The target is the Peptidase C-terminal archaeal/bacterial domain-containing protein from Bacteroidota, possibly just one domain of it.

Target sequence: MKSLLHSVLIVSMLVMFANTTQAQCNPEPFTSGCIPKLASGFNFLKSYKIDGQGGAKTKVEYSYVFTKGTQYMINVCATGETTDGIVISLYDSNRNKLVSSKINDQYISAIAYPCNTTGIYYIQYTFDESNQFCGGSALGFKR

Starting minibinder sequence: EELYTVEFSPEQMEIFKKYSPSFGKFIEKLNKKGLNKFTKKEAKFLYAFYAILLELYEEDKASQ

Computed backbone of the complex, before any changes:
């Protein structure tokens, strides 16, 4: 009888996980909400999750192959009235910075890039002086 | 570094508002702050974005 009681207590303690599930960024509403915010005439290609992990990451980066003669747009959506502090930067395959969504210290929630060279491009999200570390993005195209 | 003046007319602003509210709001913010000087790369971005929206406008007119 006593060994069965000790076994039950041990099993109960094993179920107690240290779930330090930190407040996680939920990007899904922002990725979904960003698709219709692409400029009129742009067709959706891909969504990107923007999770700066409460500031633990200084950047989030993805890659995509852009095609010569295609126009691309990349936007950002986040909590609140503004996406200020989340910066989109586009780099070519040689890591040259082509476009930034931060212009003259002001933030725009989208960038556009007319592609002249087919290749791999890097889409980078950085977190400026804000508490915004969670968002979503849509990539679109127009020929 | 050489700076370029970029300004858009009220007619151009109507195009922005129709085809990209985010770009339209951004240009309005720049105008409100009196910010019209940009680096070469910044000016290229602004004009490229405008050119894309102008193309959408012209295509829409042609389909009417």
């Amino acid at each position: 009888m006593k060994s069965l009681l000790h076994s039950v207590l041990i099993v109960s303690m094993l179920v107690m996980f240290a779930n330090t599930t930190q407040a996680q960024c939920n990007p899904e509403p922002f990725t979904s909400g960003c698709i219709p915010k692409l400029a009129s005439g742009f067709n959706f290609l891909k969504s990107y999750k923007i999770d700066g992990q409460g500031g633990a990451k200084t950047k989030v980066e993805y890659s995509y192959v852009f095609t010569k003669g295609t126009q691309y747009m990349i936007n950002v959506c986040a909590t609140g009235e503004t996406t200020d502090g989340i910066v989109i930067s586009l780099y070519d395959s040689n890591r040259n910075k082509l476009v930034s969504s931060k212009i003259n210290d002001q933030y725009i929630s989208a960038i556009a890039y007319p592609c002249n060279t087919t290749g791999i491009y890097y889409i980078q999200y950085t977190f400026d002086e804000s508490n915004q570390f969670c968002g979503g993005s849509a990539l679109g195209f127009k020929r | 570094e050489e700076l370029y003046t970029v300004e858009f007319s009220p007619e151009q602003m109507e195009i922005f508002k129709k085809y990209s509210p985010s770009f339209g709001k951004f240009i309005e913010k720049l105008n409100k702050k009196g910010l019209n000087k940009f680096t070469k790369k910044e000016a290229k971005f602004l004009y490229a974005f405008y050119a894309i929206l102008l193309e959408l406008y012209e295509e829409d007119k042609a389909s009417q």

All structures and binding outcomes here are computed predictions rather than measurements.

## Step 1: F26L, L30T, F38Y

Q: Binder F26 rests against target I103, Q106, Y107 and I108, binder L30 against target Q106, and binder F38 against target I103 and N104. How does the F26L, L30T, F38Y variant fare against the starting design?

A: It is predicted to fare far worse, with no reliable bound arrangement. Smaller side chains on helix 2 may leave the target's loop poorly covered. The starting design remains the running best.

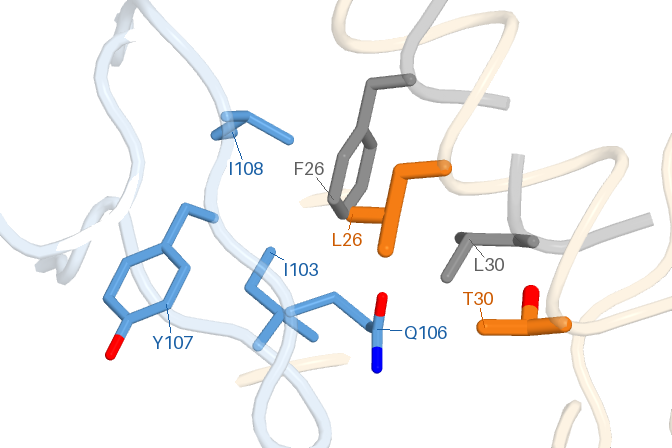
F26L and L30T beside target I103, Q106, Y107 and I108, with old side chains gray, new ones orange and target residues blue. Throughout, dashed lines are the polar contacts of just the one model drawn; the description keeps to bonds found in a majority of the models.

## Step 2: F23H, L30K, E59P

Q: Binder F23 and L30 touch target I108 and Q106 respectively, while binder E59 forms a salt bridge with target K142. Do F23H, L30K and E59P weaken binding?

A: Yes, predicted binding falls sharply, and the binder's placement becomes uncertain. Two hydrophobic contacts turn polar, and proline may disturb helix 3.

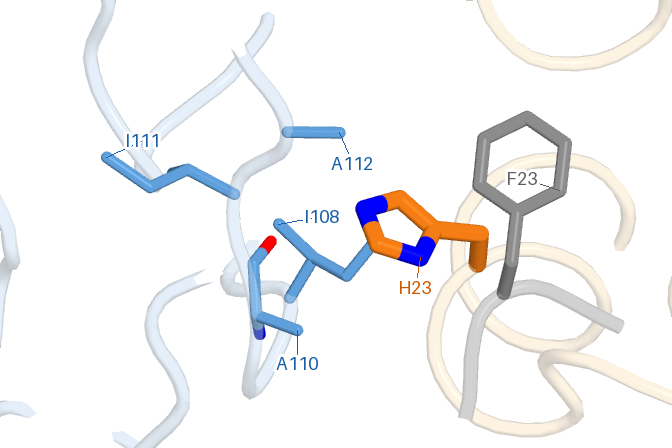
F23H, overlaid on the earlier pose, near target I108, A110, I111 and A112.

## Step 3: S22V, F38R, F45Y

Q: Binder S22 grazes target I108, S109 and A110, binder F38 meets target I103 and N104, and binder F45 covers target V99, I103, I108 and I111. True or false: S22V, F38R and F45Y would boost affinity.

A: False; expected affinity drops steeply, and no clear docking emerges. A charge or hydroxyl may be costly beside these nonpolar target residues.

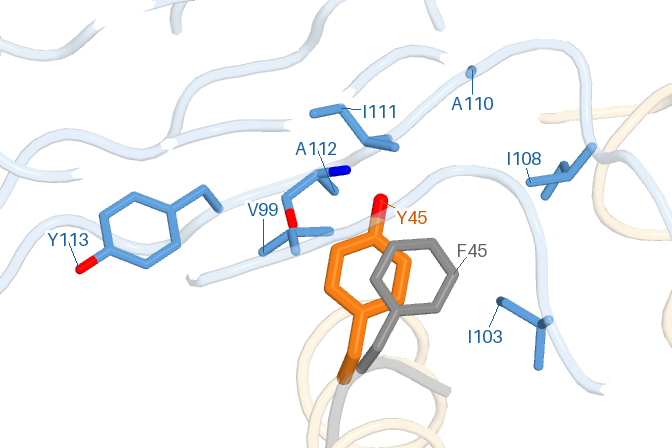
F45Y, overlaid on the earlier pose, among target V99, I103, I108 and I111.

## Step 4: K29I, F45N, E59R

Q: Binder K29 hydrogen-bonds to the backbone of target Y107, binder F45 covers the hydrophobic patch around target I111, and binder E59 pairs with target K142. How does the K29I, F45N, E59R variant compare with the running best?

A: It fares far worse in the prediction, and its contacts are unreliable. Asparagine probably cannot replace the ring's packing, and arginine may repel target K142.

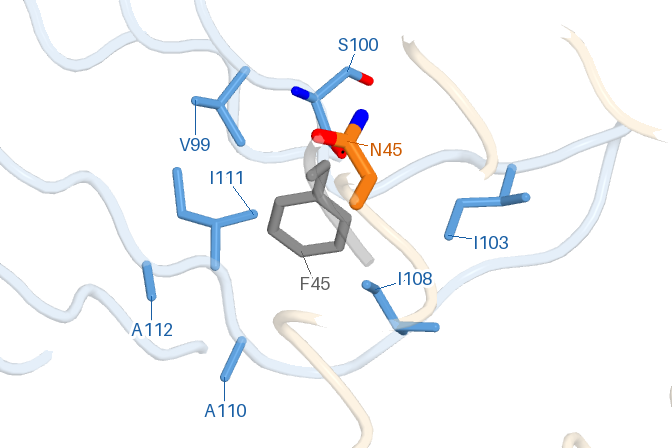
F45N beside target V99, I103, I108 and I111.

## Step 5: S20I, E42M, L56Y

Q: Binder S20 brushes target A39, binder E42 touches target I103 and hydrogen-bonds to the N104 backbone, and binder L56 meets target S40 and K142. Do S20I, E42M and L56Y weaken binding?

A: Yes, modelled binding is much weaker, with no dependable placement. Losing glutamate or crowding the target with tyrosine could contribute, but the effects cannot be separated.

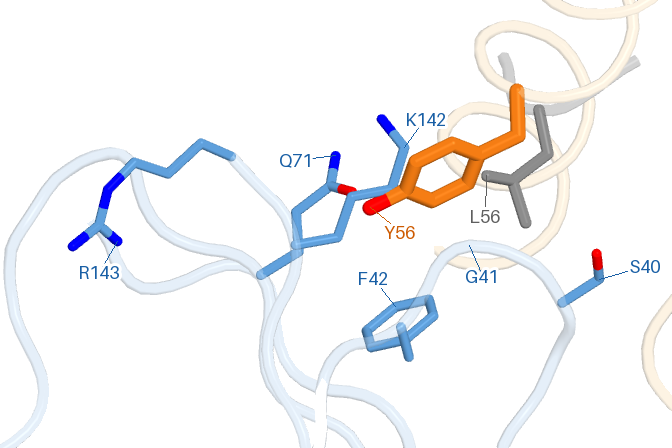
L56Y, overlaid on the earlier pose, near target S40, F42, Q71 and K142.

## Step 6: S22E, A48S, L56E

Q: Binder S22 on helix 2 skims target I108, S109 and A110. On helix 3, A48 touches target P114 and L56 touches target S40 and K142. True or false: S22E, A48S and L56E would boost affinity.

A: True, predicted affinity goes up, and all three mutations enter the running best. Binder E56 keeps both neighbours and adds a salt bridge to target K142. Binder E22 only brushes target K37 and S109, binder S48 has no lasting contact, and binder Y19 now packs against target S40. The new charge pair is a plausible cause, though no variant tests it alone.

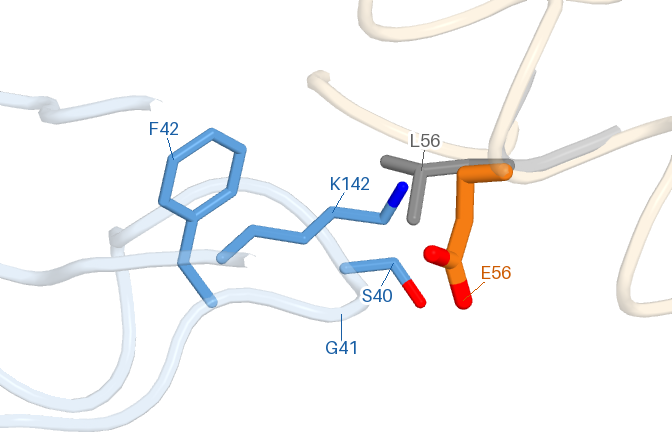
L56E beside target S40, G41, F42 and K142.

## Step 7: K25R, E42Q, F49M

Q: Binder K25 has no regular target partner, binder E42 engages target I103 and the N104 backbone, and binder F49 lies on target M73, A110, I111 and A112. How does the K25R, E42Q, F49M variant fare?

A: It is computed to fare far worse than the running best. Binder R25 stays unengaged, while binder Q42 keeps target I103 but loses the hydrogen bond. Binder M49 retains only target M73 and A112, and binder F45 loses target I108. These losses may outweigh a new hydrogen bond from binder E22 to target S109, but no single mutation can be blamed.

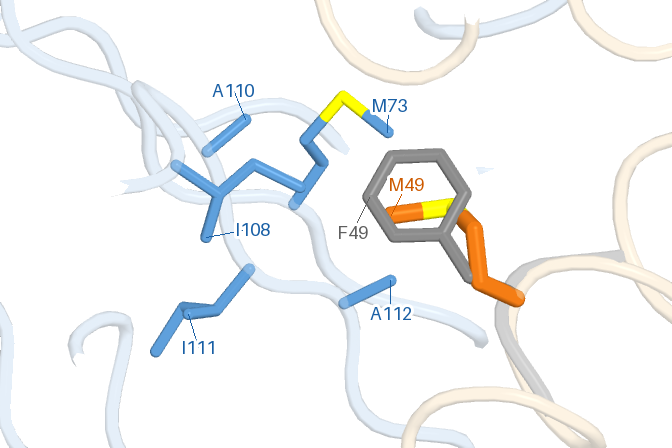
F49M beside target M73, I108, A110, I111 and A112.

## Step 8: E42I, F45I, F49K

Q: Along binder helix 3, E42 meets target I103 and N104, F45 covers target V99, I103, I108 and I111, and F49 covers target M73 and A110 through A112. Do E42I, F45I and F49K weaken binding?

A: Yes, predicted binding is far weaker, and the complex is poorly defined. Removing two rings while placing a charge against nonpolar strands probably undermines the packing.

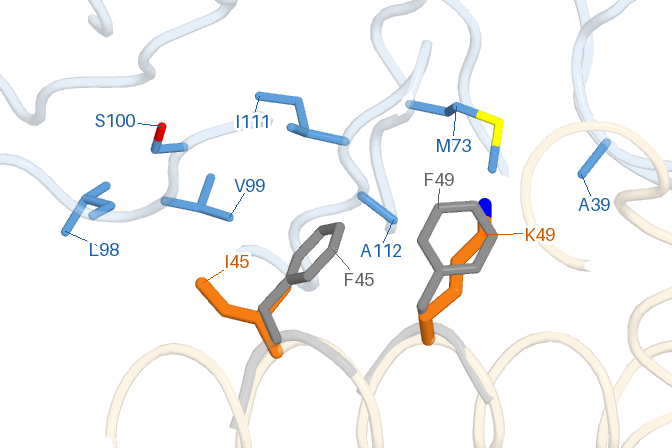
F45I and F49K, overlaid on the earlier pose, near target M73, V99, I111 and A112.

## Step 9: F26I, K29L, K33R

Q: On binder helix 2, F26 spans target I103 and Q106 through I108, K29 bonds to the backbone of target Y107, and K33 touches target Q106. True or false: F26I, K29L and K33R would boost affinity.

A: False; computed affinity goes far down, with no trustworthy pose. Branched isoleucine may fit this loop less well than a flat ring, and leucine's side chain cannot hydrogen-bond.

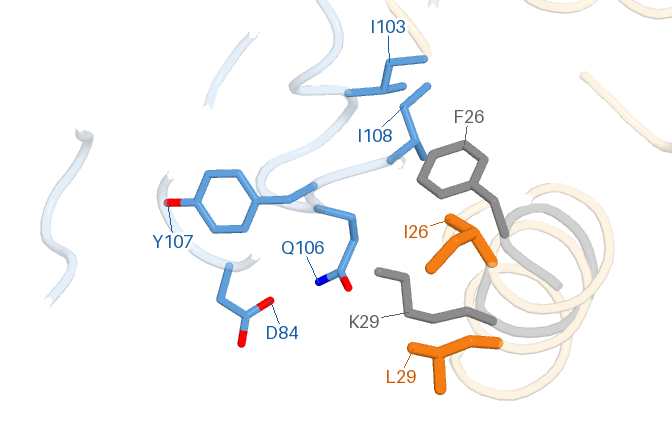
F26I and K29L beside target I103, Q106, Y107 and I108.

## Step 10: Y19L, F26E, E42L

Q: Binder Y19 touches target S40 and shares a backbone hydrogen bond with it. Binder F26 and E42 both contact the target's I103 loop. How does the Y19L, F26E, E42L variant compare with the running best?

A: It is expected to fare far worse, and where it sits is unclear. Glutamate at binder position 26 is one suspect, since burying a charge beside isoleucines is usually costly.

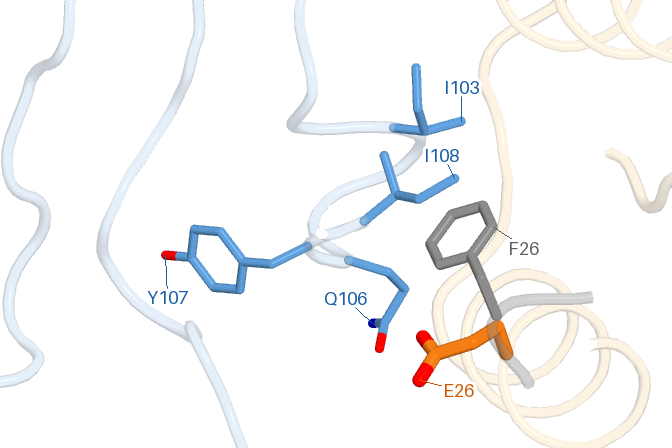
F26E, overlaid on the earlier pose, near target I103, Q106, Y107 and I108.

## Step 11: F26L, K29Y, F49Y

Q: Binder F26 and K29 hold the loop around target Y107, while binder F49 covers target M73 and A110 through A112. Do F26L, K29Y and F49Y weaken binding?

A: Yes, modelled binding weakens greatly, leaving no reliable contacts to inspect. Leucine offers less surface at binder position 26, and the hydroxyl at 49 may lack a partner.

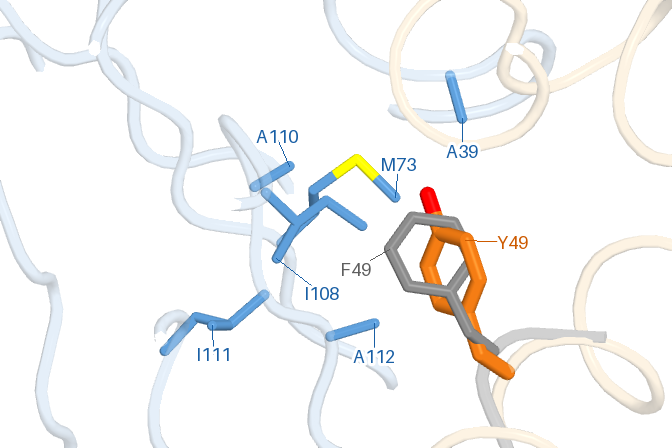
F49Y, overlaid on the earlier pose, near target M73, A110, I111 and A112.

## Step 12: S20W, F38N, E59Q

Q: In the binder's loops, S20 touches target A39 and F38 touches target I103 and N104. Binder E59 pairs with target K142. True or false: S20W, F38N and E59Q would boost affinity.

A: False; predicted affinity falls a long way, and the docking is uncertain. Tryptophan's bulk, the missing ring and the neutralized charge are all possible causes.

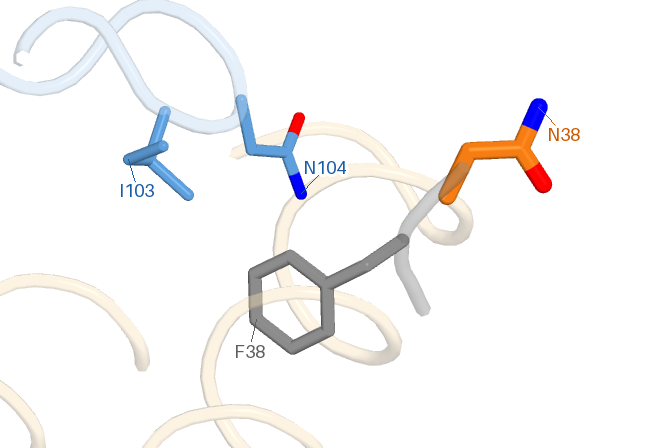
F38N, overlaid on the earlier pose, near target I103 and N104.

## Step 13: F26Y, F38L, E59H

Q: Binder F26 and F38 both press on target I103 and its loop, and binder E59 bridges to target K142. How does the F26Y, F38L, E59H variant fare?

A: It fares far worse than the running best in the prediction, without a settled pose. Keeping a ring at binder position 26 does not protect this combination, although either accompanying mutation could be responsible.

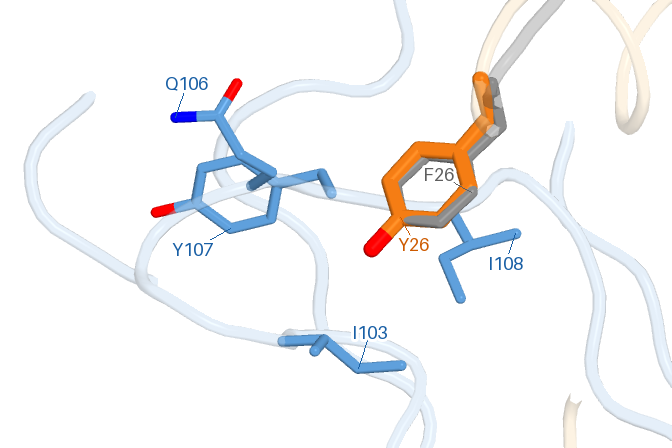
F26Y beside target I103, Q106, Y107 and I108.

## Step 14: N36T, F49M, L53Y

Q: Binder loop residue N36 has no lasting target contact. On helix 3, F49 covers target M73 and A110 through A112, and L53 grazes target A39. Do N36T, F49M and L53Y weaken binding?

A: No, they greatly strengthen predicted binding, and all three join the running best. Binder T36 remains unengaged, binder M49 packs against target A110 through A112, and binder Y53 lightly touches target A39 and M73.

Elsewhere, binder E22 now rests on target I108 and hydrogen-bonds to both the backbone and side chain of target S109. Binder Y19 loses its contacts with target S40, and binder K29 its bond to target Y107. The binder may have shifted into a better fit, since the mutated residues' own contacts explain little. F49M also appears in step 7, so its effect either depends on context or is outweighed by other mutations.

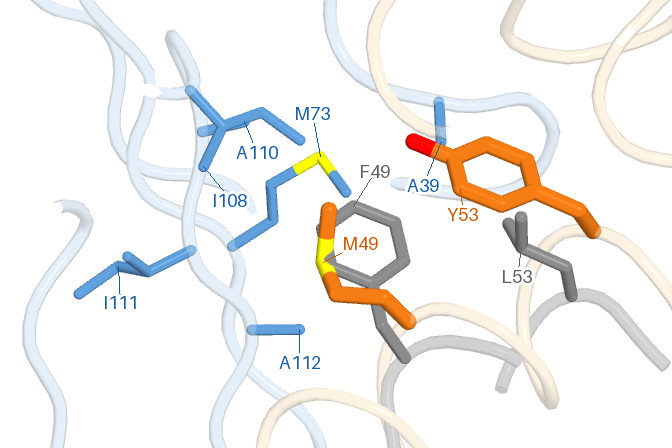
F49M and L53Y beside target A39, M73, A110, I111 and A112.

## Step 15: E22N, E42K, E55M

Q: Binder E22 touches target I108 and bonds to target S109, binder E42 rests on target I103, and binder E55 forms a salt bridge with target K142. True or false: E22N, E42K and E55M would boost affinity.

A: False; expected affinity is far lower, and the binder cannot be placed reliably. Shorter asparagine may not reach target S109, and methionine cannot form the salt bridge.

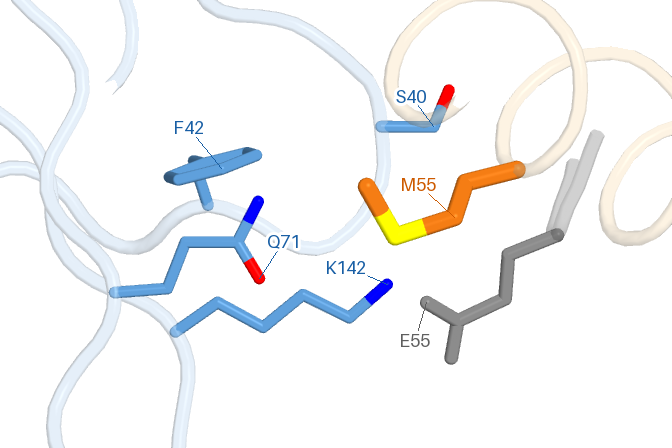
E55M beside target S40, F42, Q71 and K142.

## Step 16: F23Y, E55W, E56T

Q: Binder F23 touches target I108, binder E55 pairs with target K142, and binder E56 rests on target S40. How does the F23Y, E55W, E56T variant compare with the running best?

A: It is predicted to fare far worse, with no convincing bound structure. Removing acidic side chains near target K142 may hurt, as may a hydroxyl beside target I108.

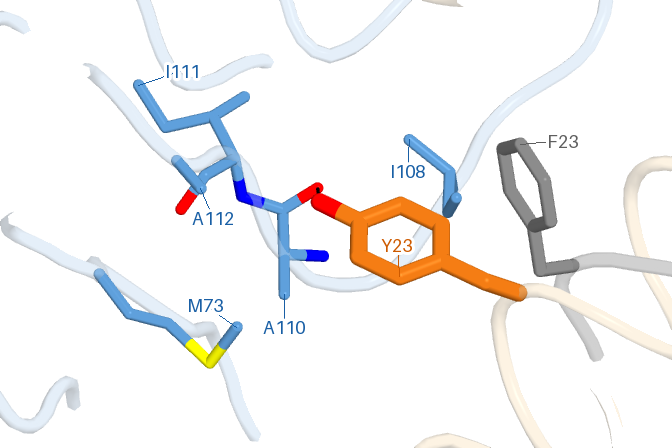
F23Y beside target M73, I108, A110, I111 and A112.

## What this target wants

The overall best design comes from step 14 and is predicted to bind far better than the start. It carries S22E, N36T, A48S, F49M, L53Y and L56E.

Final sequence: EELYTVEFSPEQMEIFKKYSPEFGKFIEKLNKKGLTKFTKKEAKFLYSMYAIYLEEYEEDKASQ

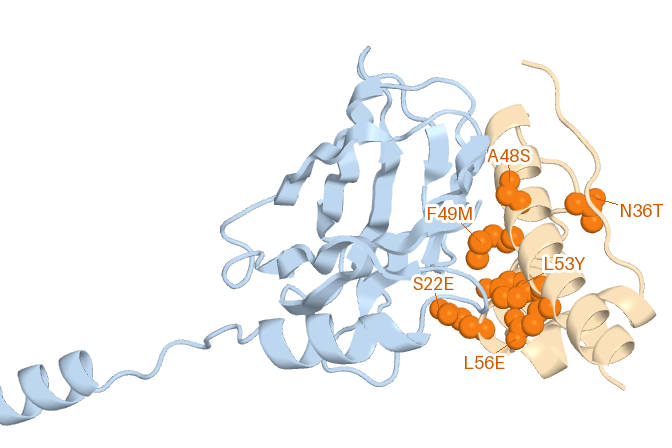
The whole final complex, with the target pale blue, the binder pale orange and side chains that differ from the start as orange spheres.

The predictions favor a hydrophobic centre. Phenylalanines at binder positions 23, 26, 38 and 45, helped by L30 and L46, together cover target V99, I103, I108 and I111. Binder position 49 suits a nonpolar side chain, methionine in the best design, against target A110 through A112, and binder I52 extends the packing to target F42 and Q71.

Around that centre, they favor polar partners: glutamate at binder position 22 for target S109, and glutamates at 55 and 56 near target K142 and S40. Binder K33 forms a salt bridge with target D105, binder K41 bonds to the backbone of target K97, and binder E42 stays against target I103.

The predictions disfavor combinations that shrink those phenylalanines, add hydroxyls or charges to the centre, or replace binder E42 or E55. Because mutations always come in groups here, each position's preference remains an inference.